The target is the Halobacterial output domain-containing protein from Halalkalicoccus.

Target sequence: MDEHSRTVDIADWEAIVSELDRFCVDGMTHVESDMAHCTIGDATIEIHADGRVAGSMPLHEFDGVIETLEFDHVGGTISAESEEITYTFRRPGETIT

Starting binder sequence: RKLIVRLKINREAINGEFYIRKDYKKNRLYVSDKYGIILELPLSIVKISKSPYYYIIEEIEEQ

The two are predicted to dock like this:
């Protein structure tokens, strides 16, 4: 269970970087001191140490301040949550090349 | 008081690639694609607008 998904508080930057790198299979992970992002095909998710998350997909863009992230490595999703808001970034699958 | 979230959706993708559903009983707005829900937030404080290029869904926290 722990190896397939993990919920991380935005304040735990080292855990965020570790989980994002693990999530970014067959993609490109870039890490800086206050920002990390993963690019898979035309999709990018960018996570900032101050709590801002930006998602860029071919047909939509998300920008928001969040408190927790749930990495689902088997399902291929990152769920960014704040209070009553949930944004889900989905790893591009077999239908996106 | 401050912007909490913003989702910008390509305007031509609405009703083809993306679906917006309002649940007035639960006070929730859902944005989904063919794989599932991608954004969920309170309906009563959501602002929806559109431009020639985008359908914009955002929430601003009141102070």
């Amino acid at each position: 269970m722990d190896e397939h998904s993990r919920t991380v508080d935005i304040a735990d930057w080292e855990a965020i970087v570790s989980e994002l790198d693990r999530f970014c299979v067959d993609g490109m992970t870039h890490v800086e001191s206050d920002m990390a992002h993963c690019t898979i095909g035309d999709a990018t998710i960018e996570i900032h140490a101050d709590g801002r998350v930006a998602g860029s997909m071919p047909l939509h863009e998300f920008d928001g301040v969040i408190e927790t992230l749930e990495f689902d490595h088997v399902g291929g999703t990152i769920s960014a949550e704040s209070e009553e808001i949930t944004y889900t970034f989905r790893r591009p699958g077999e239908t996106i090349t | 008081r401050k912007l909490i979230v913003r989702l910008k959706i390509n305007r031509e993708a609405i009703n083809g690639e993306f679906y917006i559903r309002k649940d007035y009983k639960k006070n929730r707005l859902y944005v989904s694609d063919k794989y599932g829900i991608i954004l969920e937030l309170p309906l009563s404080i959501v602002k929806i607008s559109k431009s020639p290029y985008y359908y914009i869904i955002e929430e601003i926290e009141e102070q």

All structures and effects described here come from computation, and none from experiment.

## Step 1: Ile38 and Leu39

Is predicted binding diminished when the binder carries Ile38→Val and Leu39→Pro? Yes, severely, so the starting design remains the parent sequence.

Both residues sit in the binder's fourth strand. Ile38 rests against the target's His60 and forms a backbone hydrogen bond with its Thr88, while Leu39 lies on its Tyr87. The variant has no reliably modelled binding position. Proline lacks a backbone NH and fits strands poorly, making it a plausible culprit, though the swaps are not separated.

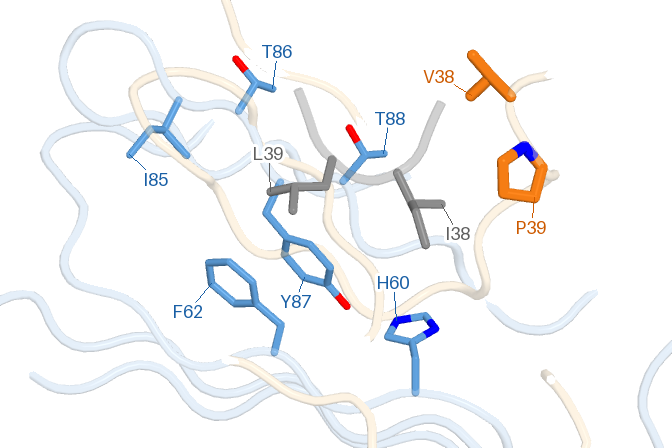
Ile38→Val and Leu39→Pro are overlaid on the parent's pose near target His60, Tyr87 and Thr88, with old side chains gray, new ones orange and target residues blue. The close-ups each come from a single predicted structure, whose polar contacts are dashed; the text counts only contacts that most of the models share.

## Step 2: Lys8 and Leu41

Would Lys8→Arg with Leu41→Arg strengthen the binder's grip? No, the predicted grip is far weaker, and both swaps are dropped.

Lys8, in the binder's first strand, pairs its backbone with target Glu61. Leu41, in the fourth, only grazes target Glu84 and Ile85. The variant cannot be placed with confidence. The first swap preserves charge, whereas the second puts a long, charged side chain near hydrophobic Ile85, which may be harder to accommodate.

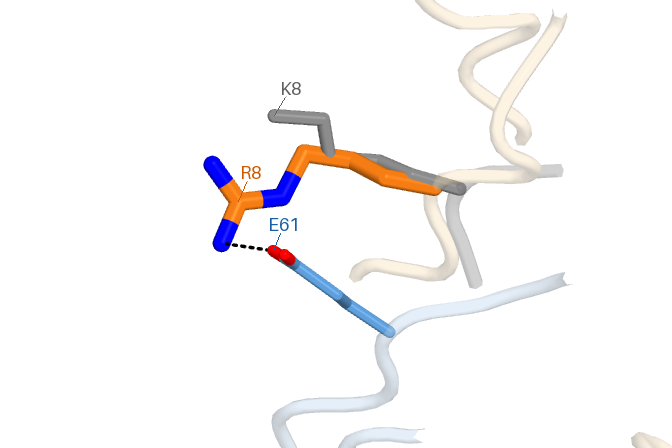
Lys8→Arg is shown beside target Glu61.

## Step 3: Ile4 and Leu7

Suppose someone says Ile4→Met with Leu7→Val makes a better binder. Should we agree? No, it is predicted to be about equal, and the parent stays.

In the binder's first strand, Met4 keeps the backbone bond to target Val65. Leu7 touches target His60 and Phe62, but the shorter valine reaches only Phe62. Binder Val5 loses target Gly64, while binder Leu39 and Leu41 settle against target Phe62 and Ile85 respectively. These gains and losses may cancel.

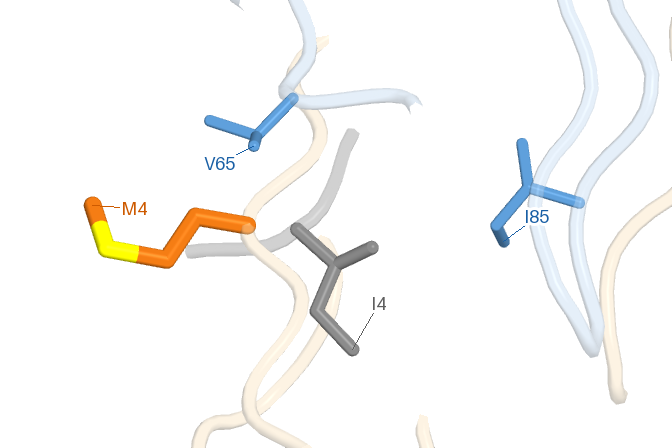
Ile4→Met is shown near target Val65 and Ile85.

## Step 4: Arg6 and Pro42

Can we check whether Arg6→Met with Pro42→His gives the target a stronger partner? The prediction is a weaker one, so neither swap stays.

In the binder's first strand, Met6 retains the backbone bond to target Asp63, and in the fourth, His42 touches target Glu84 as proline does. The binder's Leu39 and Leu41 gain packing, but its Val5 loses target Gly64 and its Glu59 lies close to the like-charged target Glu84. That repulsion, and removing a positive charge beside Asp63, could both hurt.

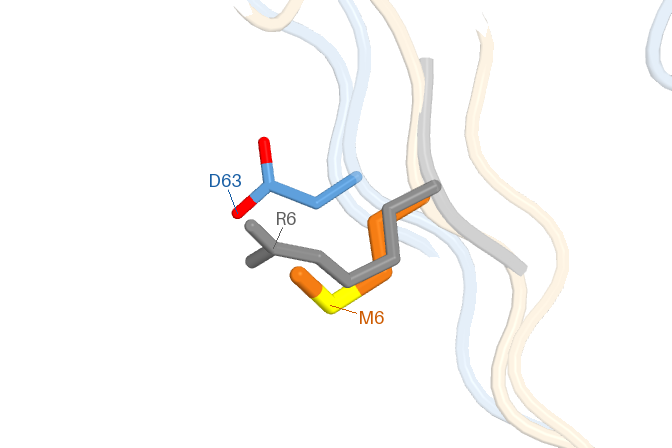
Arg6→Met is shown beside target Asp63.

## Step 5: Ile4 and Glu61

Do the binder swaps Ile4→Val and Glu61→Ala diminish binding? No, predicted binding is about the same, and we keep the parent.

Val4 preserves the backbone bond to target Val65, which needs no particular side chain. Binder position 61, in the sixth strand, has no lasting target contact as either residue. The binder's Leu39 and Leu41 again gain packing, without evident benefit.

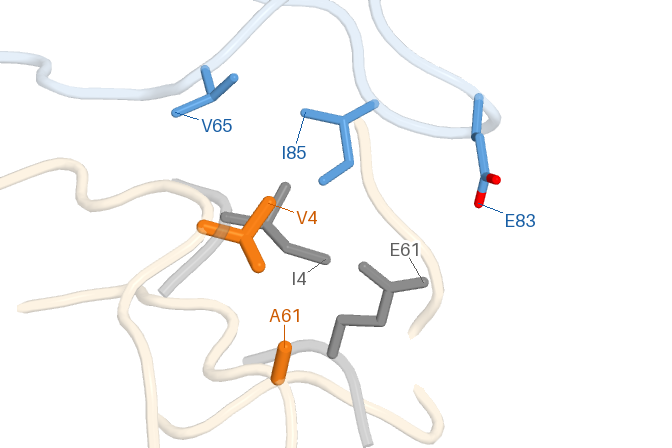
Ile4→Val and Glu61→Ala are shown with target Val65, Glu83 and Ile85.

## Step 6: Phe18 and Ile38

Would Phe18→Trp with Ile38→Val tighten the grip? No, modelled binding stays roughly where it was, and the parent is retained.

The binder's loop residue Phe18 covers target Leu59 and His60. Tryptophan keeps only His60, and neighbouring Glu17 also leaves Leu59. Binder Val38 keeps its backbone bond to target Thr88 but trades target His60 for Tyr87. Valine is tolerable here, which strengthens the case against proline in step 1.

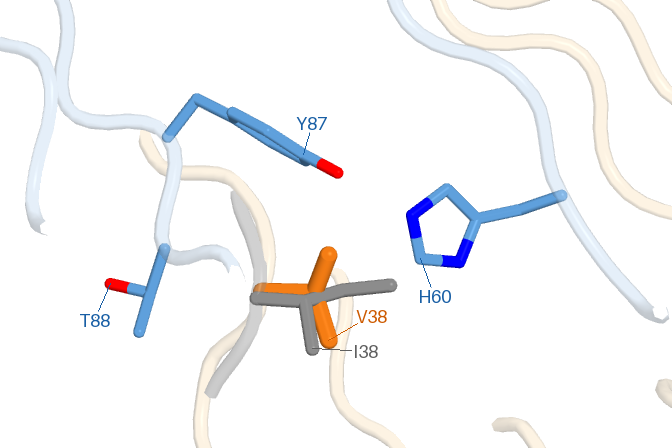
Ile38→Val is shown with target His60, Tyr87 and Thr88.

## Step 7: Arg28 and Pro42

Would you agree that Arg28→Met with Pro42→Arg makes a better binder? The prediction puts it about level, so the parent stands.

Arg28, in the binder's third strand, hydrogen-bonds to the backbone of target Glu84, which methionine merely brushes. Arg42 keeps proline's contact with Glu84 and adds a salt bridge, while binder Leu39 gains target Phe62. One arginine may be compensating for the other beside this acidic residue.

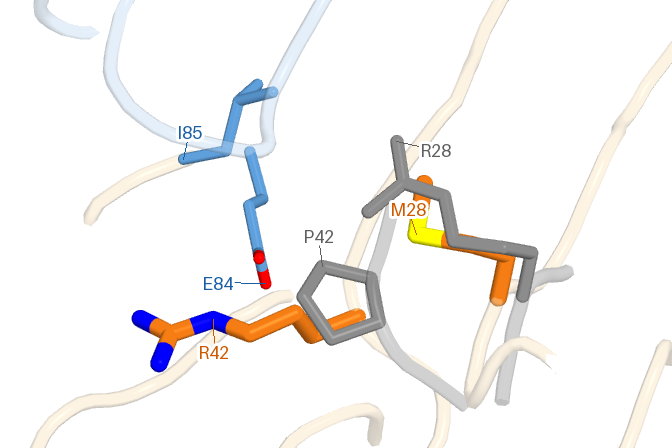
Pro42→Arg and Arg28→Met are shown near target Glu84 and Ile85.

## Step 8: Val5 and Leu41

Does Val5→Phe with Leu41→Asn offer the target a stronger partner? No, a far weaker one is predicted, and both swaps are discarded.

Val5, in the binder's first strand, nestles against target Phe62, Gly64 and Ile85, and binder Leu41 skims that same Ile85. No dependable bound arrangement emerges for the variant. A phenyl ring may overfill valine's space, and polar asparagine may suit the hydrophobic surroundings poorly. Either could be responsible.

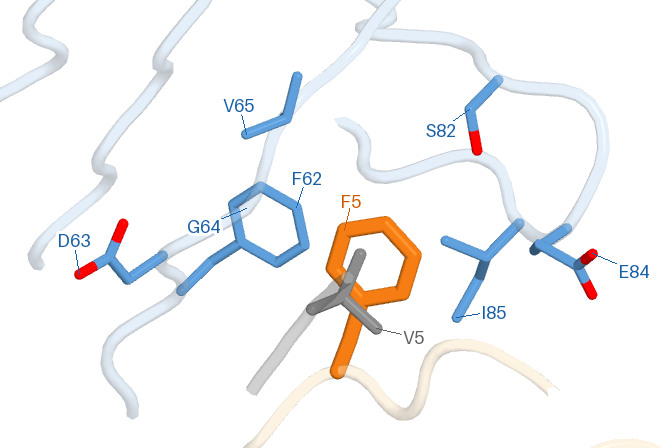
Val5→Phe is shown among target Phe62, Gly64 and Ile85.

## Step 9: Asn10 and Ile37

Is binding diminished by Asn10→Asp with Ile37→Pro? No, it is predicted to be enhanced, and this variant becomes the parent sequence.

In the binder's first strand, Asp10 keeps asparagine's backbone bond and packing with target Leu59. In the fourth, Ile37 only skims target Thr88, and proline lightly touches both Thr88 and Arg90. Next door, binder Ile38 adds a contact with target Tyr87. Proline may hold that neighbour in a useful position, but we cannot credit either swap alone.

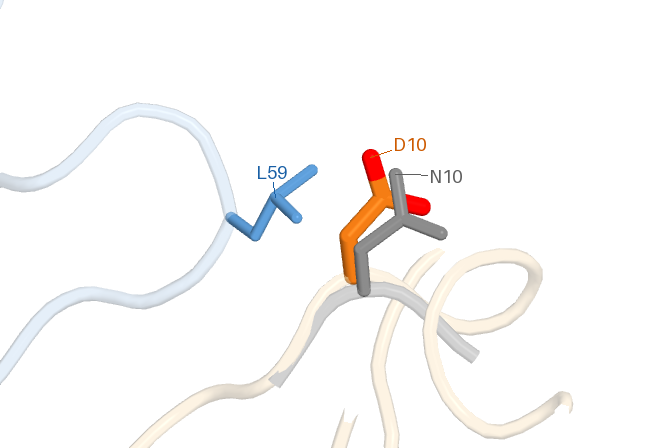
Asn10→Asp is shown beside target Leu59.

## Step 10: Arg6 and Leu7

Would Arg6→Gly with Leu7→Ile strengthen the hold on the target? No, the modelled hold weakens, so we stay with the step 9 sequence.

Binder Gly6 still pairs with the backbone of target Asp63. Binder Ile7 keeps target His60 but loses Phe62, and binder Val5 loses target Gly64. Glycine may loosen the first strand, and isoleucine branches differently from leucine. As in step 4, removing Arg6 accompanies a setback, though never as the only change.

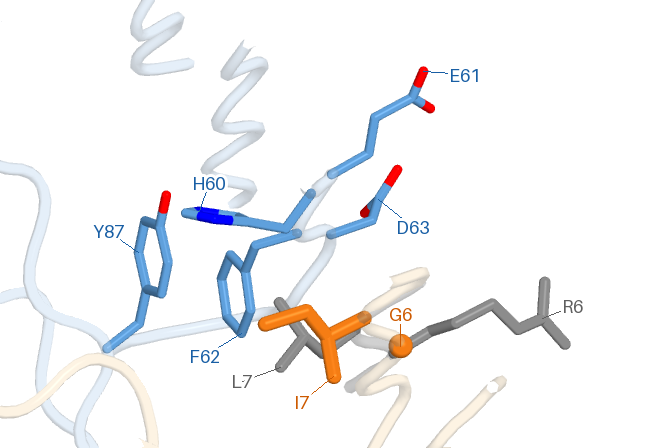
Leu7→Ile and Arg6→Gly are shown with target His60, Phe62 and Asp63.

## Step 11: Ile9 and Leu41

Someone proposes that Ile9→Leu with Leu41→Gly makes a better binder. Do we agree? Yes, it is predicted to bind better, and it becomes the parent.

Position 9, in the binder's first strand, barely reaches target Leu59 and His60 either way. Binder Leu41 rests on target Ile85 in the outgoing parent, and glycine largely gives that up. However, binder Leu39 and Ile45 now meet Ile85, and Ile45 also meets target Glu84. Binder Phe18 loses target His60, and binder Arg28 its bond to Glu84. Glycine may make room for neighbours in a way that arginine and asparagine cannot, although Leu9 could contribute.

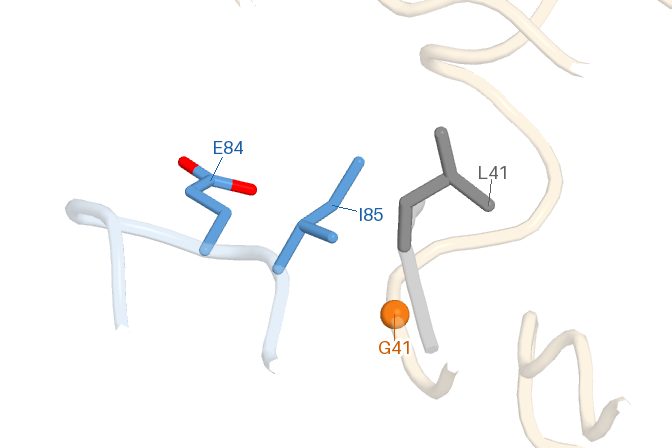
Leu41→Gly is shown near target Glu84 and Ile85.

## Step 12: Asp10 and Tyr35

Shall we check whether Asp10→Ala with Tyr35→Asn gives a stronger partner? It gives a weaker one by prediction, and the parent is kept.

Binder Ala10 preserves the contacts with target Leu59, and Asn35, in a binder loop, keeps the backbone bond to target Arg90. Elsewhere, the binder's Leu39 loses target Ile85 and its Ile45 loses target Glu84, while its Arg28 regains Glu84 and its Pro42 reaches Ile85. These mixed shifts do not clearly explain the decline.

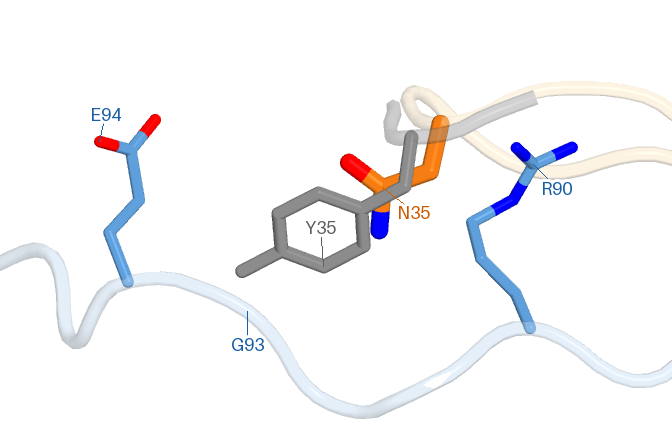
Tyr35→Asn is shown with target Arg90, Gly93 and Glu94.

## Step 13: Glu17 and Arg28

Does binding suffer with Glu17→Asp and Arg28→Gly? Yes, predicted binding is diminished, and neither swap is kept.

The binder's loop residue Glu17 lies against target Leu59, which the shorter aspartate hardly reaches. Binder Arg28 only brushes target Glu84 in this parent, and glycine makes no steady contact. Binder Val5 also loses target Gly64. Lost reach may matter, and glycine may destabilise the third strand more than methionine does in step 7.

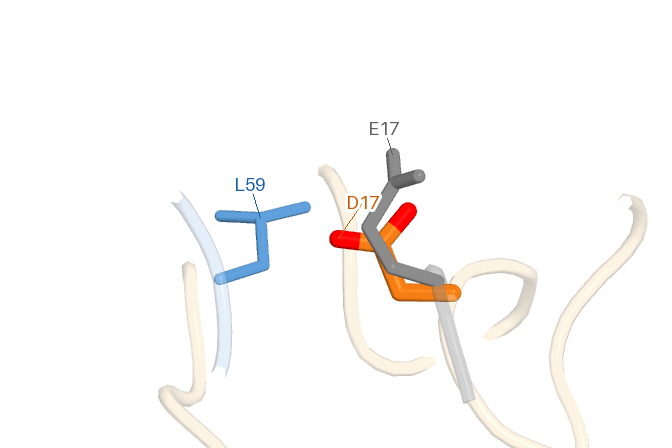
Glu17→Asp is shown beside target Leu59.

## Step 14: Ile4 and Glu59

Would the binder swaps Ile4→Leu and Glu59→Leu strengthen the grip? Yes, the predicted grip strengthens, and this is our new parent.

Binder Leu4 keeps the backbone bond to target Val65 and adds packing on target Ile85, which neither methionine nor valine provides. In the binder's sixth strand, Leu59 keeps glutamate's contact with Ile85 while removing a negative charge near target Glu84. Binder Arg6 gains a salt bridge to target Asp63, and binder Arg28 recovers its bond to Glu84. A more hydrophobic setting for Ile85 and better charge pairing may outweigh binder Leu39's withdrawal from target Phe62, Ile85 and Tyr87.

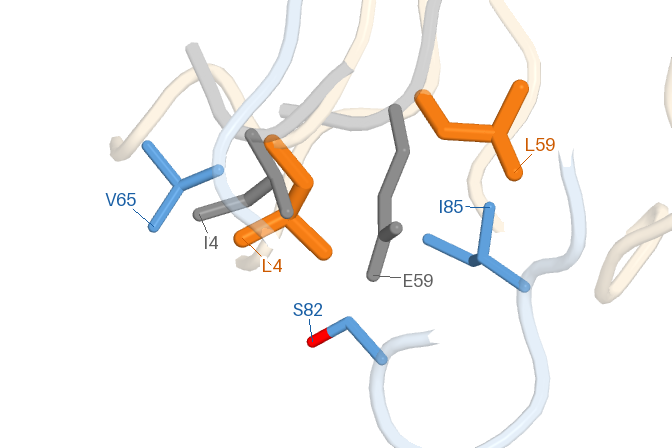
Ile4→Leu and Glu59→Leu are shown with target Val65, Ser82 and Ile85.

## Step 15: Leu7 and Glu40

Is it fair to say that Leu7→Met with Glu40→Pro makes a better binder? No, it is predicted to bind far worse, and the parent stays.

Binder Leu7 rests on target His60 and Phe62, while Glu40, in the binder's fourth strand, pairs its backbone with target Thr86. The variant's position on the target is uncertain. Proline cannot donate a backbone hydrogen bond, so broken strand pairing is a likely cause, though methionine may contribute.

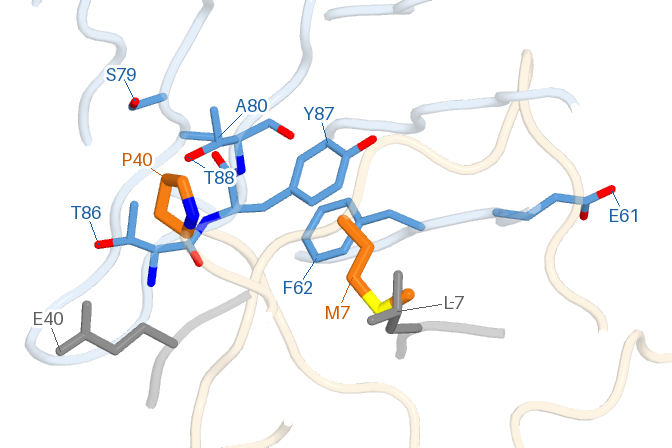
Leu7→Met and Glu40→Pro are overlaid on the parent's pose near target Phe62, Thr86 and Tyr87.

## Step 16: Leu9 and Ile38

Does Leu9→Phe with Ile38→Val give the target a stronger partner? No, the prediction is a much weaker one, and both swaps are dropped.

Binder Phe9 presses on target His60, which leucine only grazes. Binder Val38 loses His60 but keeps target Tyr87 and Thr88. The binder's Phe18 and Leu39 regain His60 and Tyr87 respectively, yet its Asp10 and Ala13 stop packing on target Leu59. Since Val38 is tolerated in step 6, albeit in another setting, the bulky Phe9 may be pushing this end of the binder out of place.

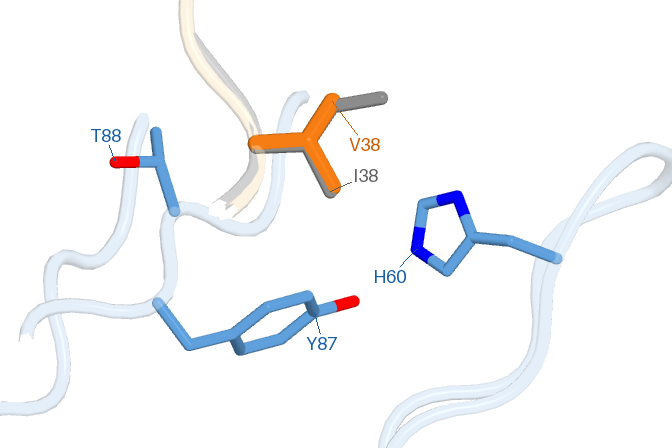
Ile38→Val is shown with target His60, Tyr87 and Thr88.

## What the target wants

The best design comes from step 14 and is predicted to bind far better than the start, with a confidently modelled interface. It carries Ile4→Leu, Ile9→Leu, Asn10→Asp, Ile37→Pro, Leu41→Gly and Glu59→Leu.

Final binder sequence: RKLLVRLKLDREAINGEFYIRKDYKKNRLYVSDKYGPILEGPLSIVKISKSPYYYIIELIEEQ

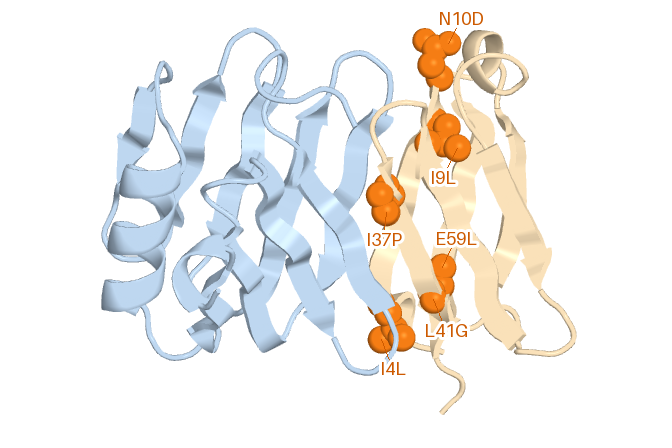
The final complex is shown with the target pale blue, the binder pale orange and side chains that differ from the start as orange spheres.

The predictions favor a binder that pairs backbones along two strands. Binder positions 4, 6, 8 and 10 meet target Val65, Asp63, Glu61 and Leu59, while positions 38 and 40 meet target Thr88 and Thr86.

They also favor moderately sized hydrophobic side chains: the binder's Leu4, Val5 and Leu59 around target Ile85, its Val5 and Leu7 on target Phe62, and its Ile38 against target His60 and Tyr87. The binder's Asp10, Ala13, Glu17 and Phe18 cover target Leu59, and its Tyr35 holds target Arg90. Positive charges suit the acidic residues, with binder Arg6, Lys8 and Arg28 forming salt bridges to target Asp63, Glu61 and Glu84.

Because the swaps come in pairs, the cautions are inferences. The predictions argue against proline at binder positions 39 and 40, though it is accepted at 37, and against aromatic bulk at 5 and 9. They also disfavor removing Arg6, putting glycine at 28, and placing arginine or asparagine at 41, where the best design has no side chain at all.